# Questions at the interface of a methyltransferase DNA binding domain

The surface in question spans helices and loops in the target's N-terminal half and an extended strand near its C terminus. The target is a methylated-DNA-[protein]-cysteine S-methyltransferase DNA binding domain-containing protein from a Planctomycetota bacterium, and an 84-residue minibinder covers this surface with its first strand and two helices. All structures and binding effects here are computed, not measured.

Target sequence: MSTQRATLVAEILWELKRADRFATLTSIARRAGFSPGAQCRTILACMNTIQKEWPHLEWWRALHDDGVVEKKSVQAEAMERLGIELREDGAHLTVILDVARMMAWDTTMDGKAIKGKAAAVVEPLKTE

Starting binder: SYRVTMTYKEMGIEVIMIMNLKLEATYHITAVEDGKETTLDVKAKDFDPADLEKAGFNFDQQNRIDDMMDEAYELGKEAVKRQQ

Predicted complex (target, then binder):
């Protein structure tokens, strides 16, 4: 199932492939026009869809913000084929990339208007 | 249990979250735009962000709702924590 968010992310991954660059999950979500979500939940849901719907799209160009790469994963194998350094860090690997290999997008995406804050009311309920 | 009601009037969005003392939450989400009402009721544990599009929320609604759901959950957790 393809959502509008997943479709936009797929286009951005195609952009990364053409430029031969990498980008963090947070930067990809913001370029697509949406928040990555708490713990990157929303962007990760998109990535899961992309891995299923477009398995040949180089989705491994999307990096966790902290650089974590799962051991023995397709992403780890892709990084190794490209000669990208992966440092073992306990239960996972951490990618070591030159800043020059990271995608540089126009900073105007950072300046998109932030809508006003939602109002919140918190109240206890009777036990049901 | 606690009810967190989040309202974003600019887009006609309301997110209601009900959380029990075990931190189990249910969301009741409504948006009214251009006379159309879109709704979703979902348990937090079952929620997939794609559910918003399936329910018919547009792109901008989905983005605001995601943020409101995250904030509601955190407010609920803090309320439960204070009670204990």
């Amino acid at each position: 199932m393809s959502t509008q968010r997943a479709t936009l992310v797929a286009e951005i991954l195609w952009e990364l492939k053409r430029a031969d660059r990498f980008a963090t999950l947070t930067s990809i979500a913001r370029r697509a026009g949406f928040s990555p979500g708490a713990q990157c939940r929303t962007i990760l849901a998109c990535m899961n869809t992309i891995q299923k719907e477009w398995p040949h799209l180089e989705w491994w160009r999307a990096l966790h913000d902290d650089g974590v790469v799962e051991k023995k994963s397709v992403q780890a194998e892709a990084m190794e084929r490209l000669g990208i350094e992966l440092r073992e860090d306990g239960a996972h690997l951490t990618v070591i990339l030159d800043v020059a290999r990271m995608m540089a997008w126009d900073t105007t995406m950072d300046g998109k208007a932030i809508k006003g804050k939602a109002a919140a009311v918190v109240e206890p309920l009777k036990t049901e | 249990s606690y009810r967190v009601t989040m309202t974003y009037k600019e887009m006609g969005i309301e997110v209601i979250m009900i959380m029990n003392l075990k931190l189990e939450a249910t969301y009741h989400i409504t948006a009214v735009e251009d006379g159309k009402e879109t709704t979703l009721d979902v348990k937090a544990k079952d929620f997939d962000p794609a559910d918003l599009e399936k329910a018919g929320f547009n792109f901008d609604q989905q983005n605001r709702i995601d943020d409101m759901m995250d904030e509601a959950y955190e407010l609920g957790k803090e309320a439960v924590k204070r009670q204990q």

Each trial changes the template, the best binder so far.

## 1. Position 2

Is tyrosine 2 to valine an improvement on the template? No, it is predicted to be on par, and the template stays. In the first strand, Tyr2 rests on the target's Pro124, whereas valine only grazes that stretch. The ring's contact appears dispensable.

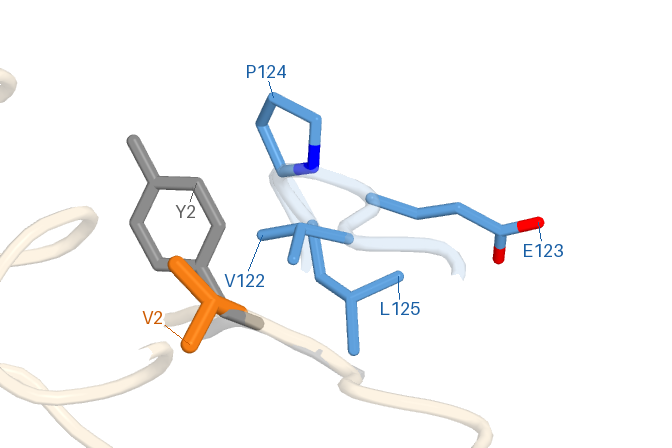
Tyrosine 2 to valine near the target's Glu123, Pro124 and Leu125, with the old side chain gray, the new orange and target residues blue. In every panel, a dashed line is a polar contact in that particular model; the discussion ignores those that don't recur across predictions.

## 2. Positions 3, 6 and 64

Should I expect arginine 3 to tyrosine, methionine 6 to tyrosine and arginine 64 to methionine to boost binding? No, expect a decline, so none is kept. In the template, Arg3 forms a salt bridge with the target's Glu123, Met6 lies against its Ala118 and Ala120, and Arg64 hydrogen-bonds to its Gly116 backbone. The variant cannot be placed reliably, leaving the cause open.

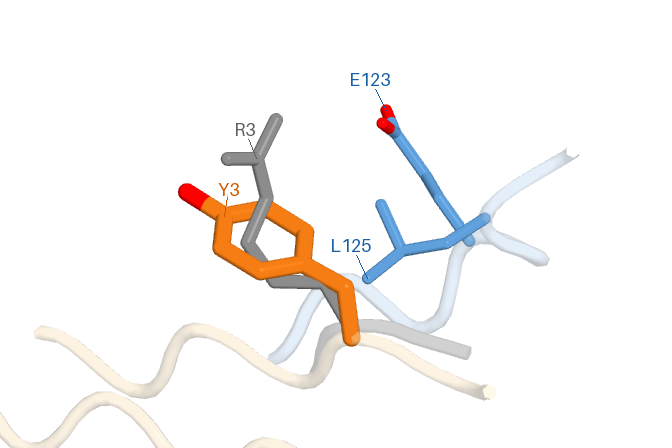
Arginine 3 to tyrosine beside the target's Glu123 and Leu125.

## 3. Positions 1, 59 and 64

What is the expected effect of serine 1 to aspartate, phenylalanine 59 to isoleucine and arginine 64 to leucine? They are expected to have little effect, and the template stands. Asp1 keeps the backbone bond to the target's Leu125. In the second helix, Ile59 still meets the target's Gln4 and Arg5 but loses Leu8, Gly33 and Phe34, while Leu64 trades a hydrogen bond for contact with the target's Ala113. Gains and losses may cancel.

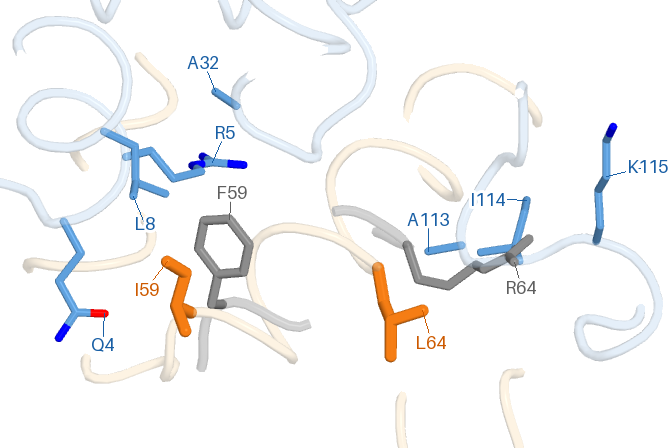
Phenylalanine 59 to isoleucine and arginine 64 to leucine, with the target's Gln4, Arg5, Leu8 and Ala113.

## 4. Position 59

Does phenylalanine 59 to histidine improve on the template? No, it is a predicted step backward and is dropped. Phe59 nestles among the target's Gln4, Arg5, Leu8, Gly33 and Phe34; with histidine, no dependable complex emerges. A polar ring probably suits this partly greasy patch poorly.

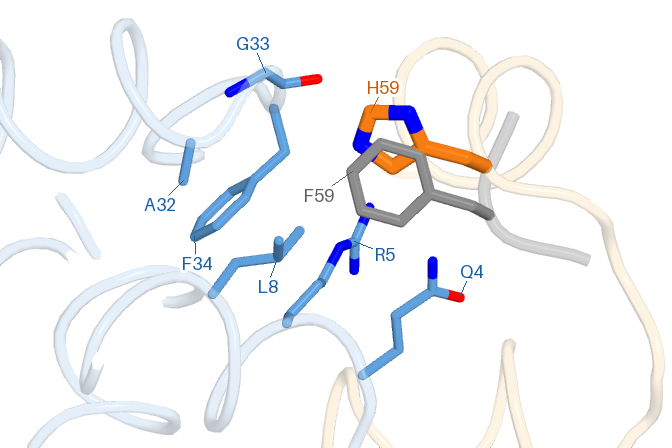
Phenylalanine 59 to histidine near the target's Leu8, Gly33 and Phe34.

## 5. Position 54

Should I expect lysine 54 to histidine to boost binding? Yes, a boost is predicted, and His54 enters the template. Lys54, in the first helix, has no lasting target contact, and histidine merely brushes the target's Thr3. Elsewhere, the binder's Ser1 settles against the target's Leu125 and its Tyr8 bonds to the target's Lys115 backbone. The local contacts hardly explain the gain.

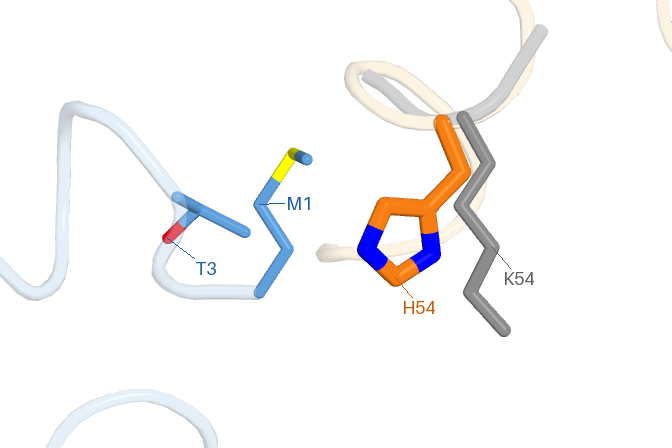
Lysine 54 to histidine near the target's Met1 and Thr3.

## 6. Position 49

What should proline 49 to asparagine do to binding? It is expected to diminish it greatly, and proline stays. Pro49, in the first helix, sits against the target's Thr42 and Ala45. Asparagine keeps Ala45 and hydrogen-bonds to the target's Arg5, but loses Thr42, and the binder's Phe47 leaves the target's Arg41. The new bond seems a poor trade for that packing.

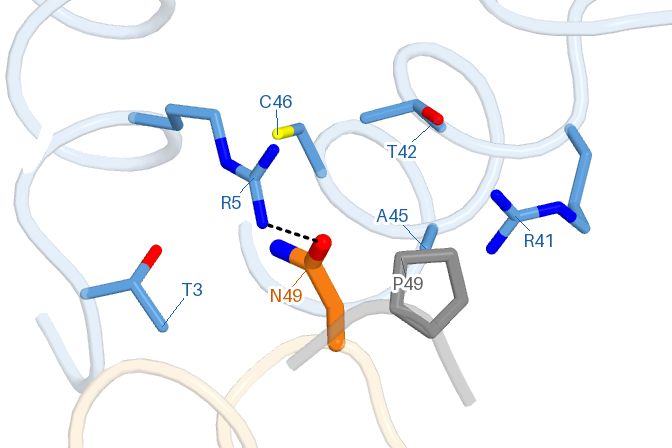
Proline 49 to asparagine among the target's Arg5, Thr42 and Ala45.

## 7. Position 67

Is aspartate 67 to glutamine an improvement? No, it is computed to be on par and is set aside. Asp67, in the second helix, scarcely reaches the target's Ser35. The longer glutamine meets the target's Ile114, as does the binder's Arg64, without evident benefit.

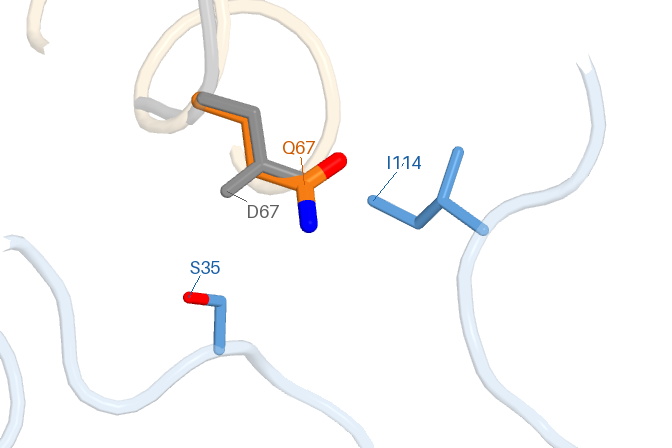
Aspartate 67 to glutamine with the target's Ser35 and Ile114.

## 8. Positions 47, 49 and 64

Should I expect a boost from phenylalanine 47 to tyrosine, proline 49 to tyrosine and arginine 64 to tyrosine? Yes, a large one is predicted, and all three join the template. Tyr49 lies against the target's Thr3, Arg5, Ala45 and Cys46 and hydrogen-bonds to Thr3, Arg5 and Thr49. Tyr64 rests on the target's Ile114, which arginine only skimmed, while the loop residue Tyr47 loosens its hold on the target's Arg41.

Tyrosine offers both a broad ring and a hydroxyl, which plausibly suits the mixed surface around binder position 49, though the credit belongs to the set.

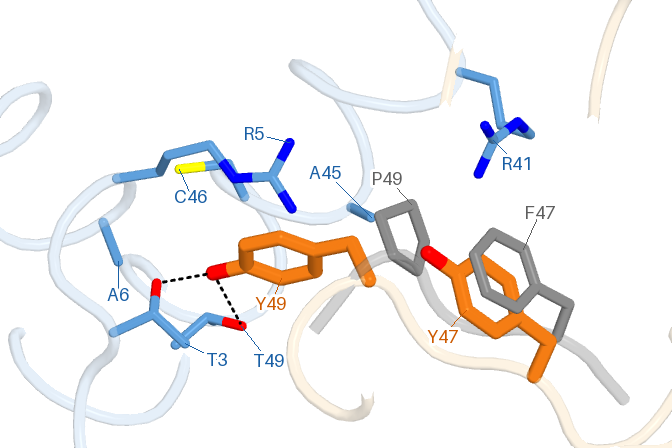
Proline 49 to tyrosine and phenylalanine 47 to tyrosine, with the target's Thr3, Arg5, Arg41, Ala45 and Thr49.

## 9. Position 79

What effect is expected from alanine 79 to glutamate? Essentially none, so alanine stays. Late in the second helix, Ala79 hardly reaches the target's Val122. Glutamate does lean on it, but a nonpolar valine offers its charge no partner.

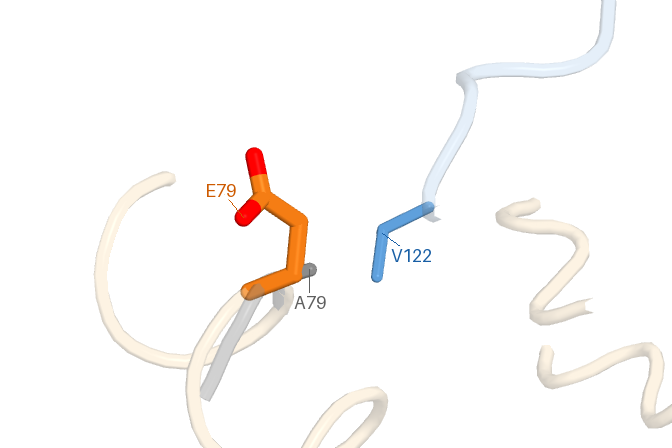
Alanine 79 to glutamate beside the target's Val122.

## 10. Positions 1, 60 and 66

Do serine 1 to alanine, aspartate 60 to glutamate and aspartate 66 to asparagine improve the template? No, they are a long step backward in the prediction and are discarded. In the template, Ser1 holds the target's Leu125, Asp60 pairs with its Lys112, and Asp66 bridges its Arg5 and Arg41. The variant has no trustworthy placement. Neutralizing position 66 between two arginines is a plausible cause, but is not tested alone.

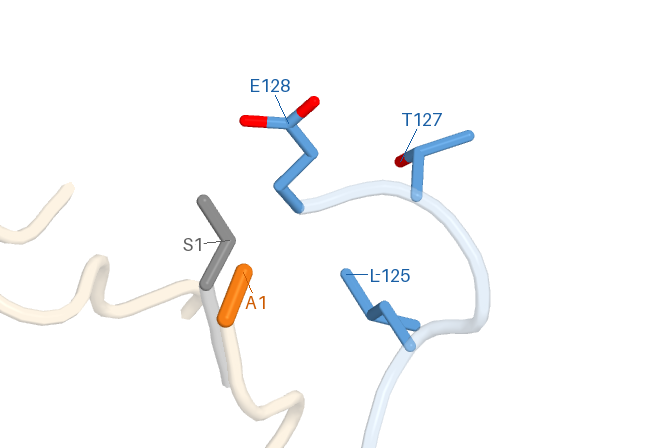
Serine 1 to alanine near the target's Leu125, Thr127 and Glu128.

## 11. Positions 8, 47 and 53

Should I expect tyrosine 8 to valine, tyrosine 47 to glutamine and glutamate 53 to serine to boost binding? No, expect a steep decline; the template is unchanged. Val8 keeps the target's Lys117 and adds Ala118, and Gln47 meets its Ala38 and Arg41. Ser53, however, lacks glutamate's contact with the target's Thr3 and bond to the Gln4 backbone, and the binder's Tyr49 also releases Thr3. Losses at the target's N terminus may outweigh the gains.

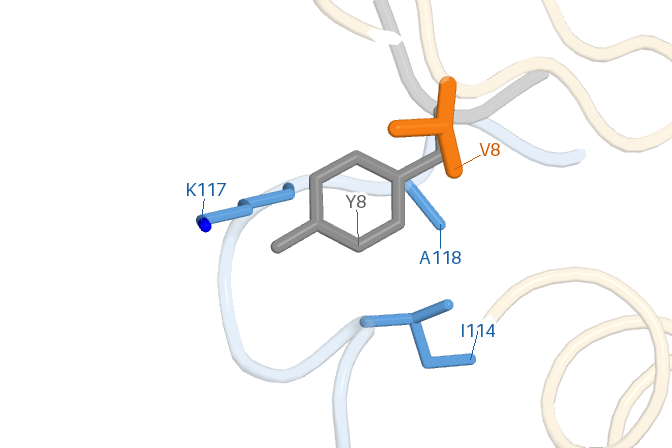
Tyrosine 8 to valine near the target's Ile114, Lys117 and Ala118.

## 12. Position 4

What is the expected effect of valine 4 to methionine? It is expected to diminish binding sharply, so valine remains. Both side chains lie against the target's Val122, and the contacts do not explain the drop. Valine's compact, branched shape may support the paired strands better.

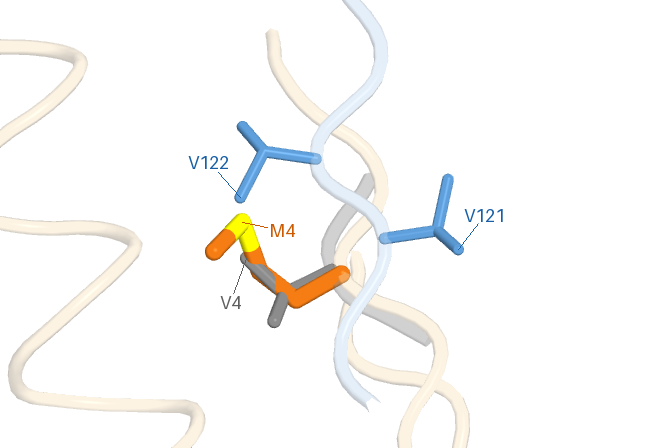
Valine 4 to methionine opposite the target's Val121 and Val122.

## 13. Position 67

Is aspartate 67 to glutamine an improvement on the present template? Yes, a large predicted improvement, and it is adopted. Asp67 now bonds to the target's Ser35 and touches Ile114. Glutamine lies against Ser35, Ala113 and Ile114 and hydrogen-bonds to the backbone of Lys112 and Ile114. The binder's Asn63 and Tyr64 gain backbone partners in the same stretch.

Unlike aspartate, glutamine can donate hydrogen bonds as well as accept them. The same change made little difference in trial 7, so the tyrosines added since may have prepared the site.

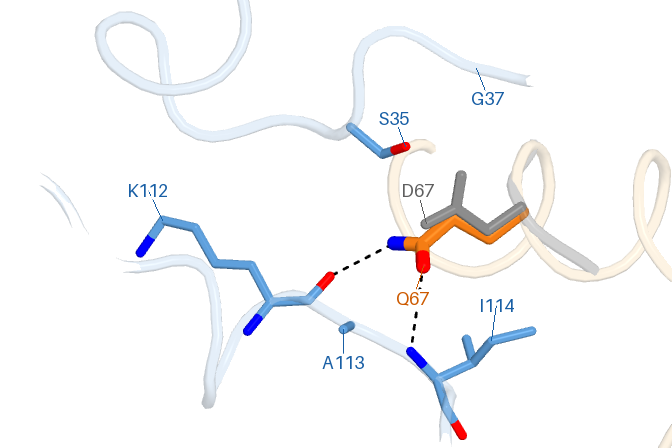
Aspartate 67 to glutamine among the target's Ser35, Lys112, Ala113 and Ile114.

## 14. Positions 53, 67 and 70

Should I expect glutamate 53 to leucine, glutamine 67 to leucine and aspartate 70 to lysine to boost binding? No, expect a severe decline, and none is retained. No convincing complex is found. Leucine side chains cannot make the hydrogen bonds of Glu53 and Gln67, and lysine puts a positive charge where Asp70 pairs with the target's Arg41. Any of these could contribute.

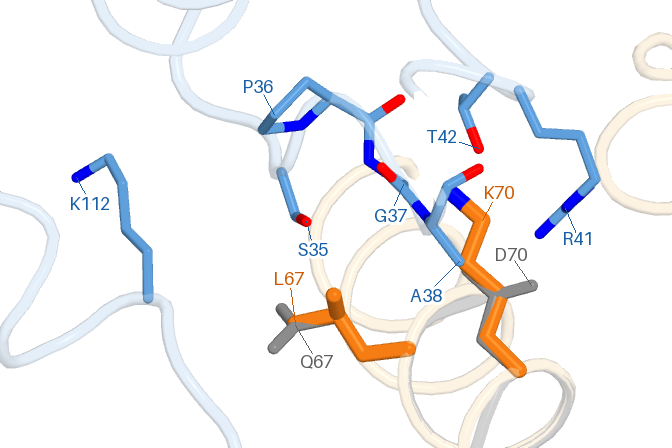
Glutamine 67 to leucine and aspartate 70 to lysine, laid onto the template's pose near the target's Ser35, Ala38 and Arg41.

## 15. Position 4

What should valine 4 to alanine do to binding? It is expected to diminish it, and valine is kept. Alanine only just reaches the target's Val122, and the binder's Tyr49 loses its bond to the target's Thr49. Together with the methionine result, this suggests that size and shape matter here, beyond being nonpolar.

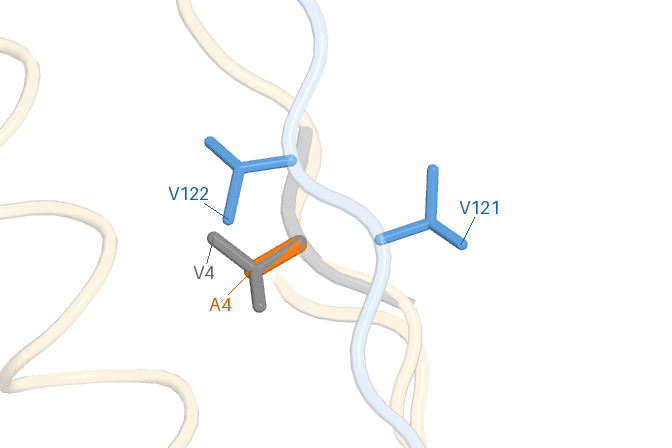
Valine 4 to alanine opposite the target's Val121 and Val122.

## 16. Positions 1, 62 and 63

Are serine 1 to arginine, glutamine 62 to aspartate and asparagine 63 to aspartate an improvement? No, they are a major predicted setback and are rejected. In the template, Ser1 adjoins the target's Leu125, Gln62 bonds to its Arg5, and Asn63 bonds to its Ser35 and Lys112 backbone. The variant's position is uncertain. Replacing amides with neighboring acids could disrupt this network, though no change is isolated.

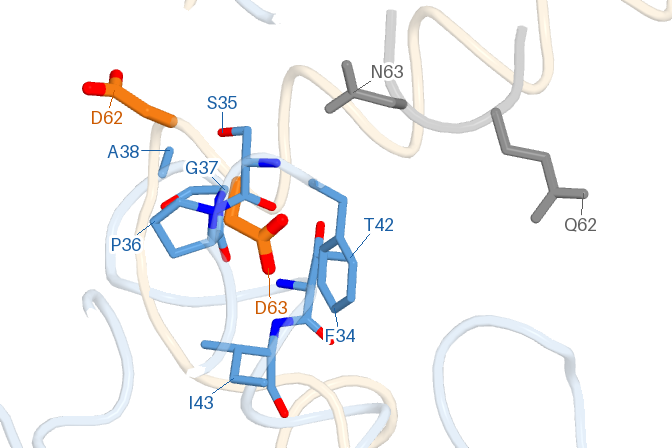
Asparagine 63 to aspartate and glutamine 62 to aspartate, laid onto the template's pose near the target's Phe34 and Ser35.

## 17. Position 6

Should I expect methionine 6 to glutamate to boost binding? No, expect a large decline; methionine stays. Glutamate keeps the contact with the target's Ala120 and adds a salt bridge to its Lys117. Yet the binder's Tyr49 loses its bond to the target's Thr3, and its Phe59 leaves the target's Gly33 and Phe34. A charge in this strand may unsettle the wider fit.

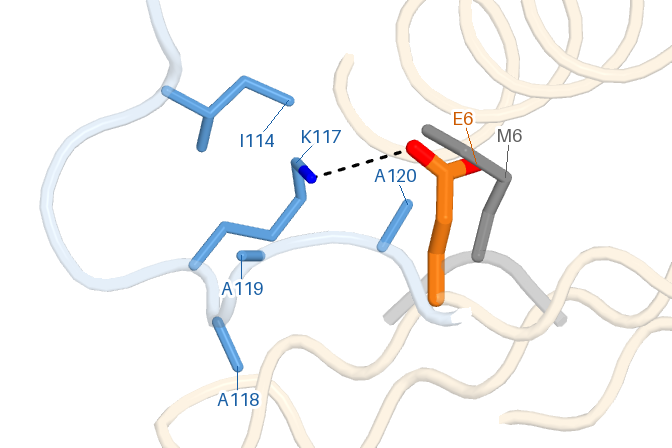
Methionine 6 to glutamate near the target's Lys117 and Ala120.

## 18. Position 66

What is the expected effect of aspartate 66 to glutamate? It is expected to diminish binding and is not kept. Asp66 forms salt bridges with the target's Arg5 and Arg41. Glutamate keeps Arg5 but exchanges Arg41 for Thr42, suggesting that the shorter acid fits better between the arginines.

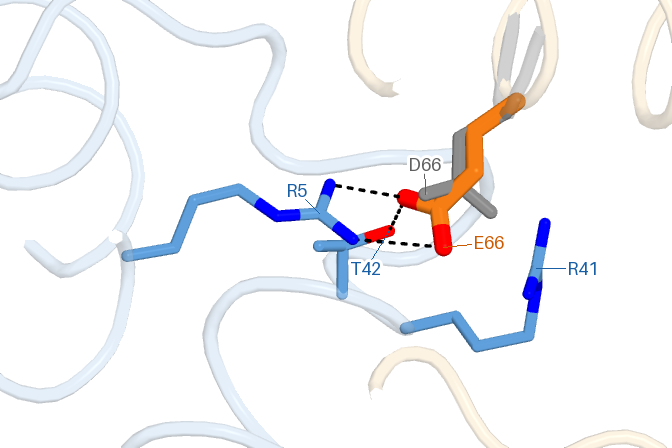
Aspartate 66 to glutamate among the target's Arg5, Arg41 and Thr42.

## What the target wants

The best design comes from trial 13 and is predicted to bind far better than the start. It carries Tyr47, Tyr49, His54, Tyr64 and Gln67.

Final binder: SYRVTMTYKEMGIEVIMIMNLKLEATYHITAVEDGKETTLDVKAKDYDYADLEHAGFNFDQQNYIDQMMDEAYELGKEAVKRQQ

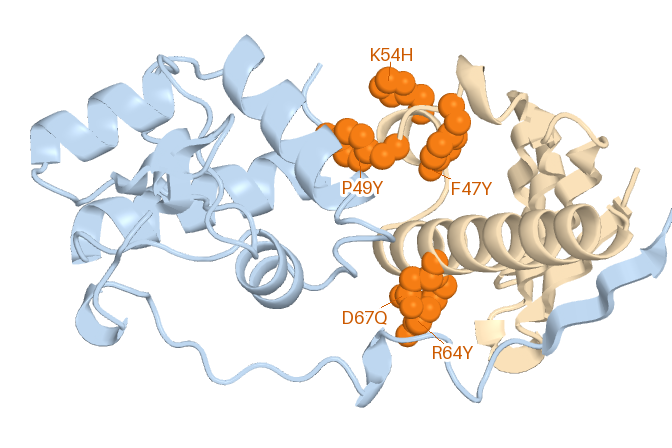
The final complex, with the target pale blue, the binder pale orange and side chains that differ from the start as orange spheres.

The predictions favor a first strand paired, backbone to backbone, with the target's Ala119 to Leu125, with valine at binder position 4 and nonpolar methionine at 6. Against the target's helices, they favor a hydrophobic residue at 59 and a short acid at 66 between the target's Arg5 and Arg41. The binder's Tyr49, Glu53 and Asp70 add packing and polar bonds there, though these three are never tested singly. Along the target's Gly111 to Ile114, the favored arrangement is glutamine at 67, supported by the binder's Asn63 and Tyr64.

Binder positions 2 and 79 appear more tolerant. The predictions argue against alanine or methionine at 4, glutamate at 6 or 66, asparagine at 49 and histidine at 59, and against accepting a new hydrogen bond or salt bridge at the cost of established packing.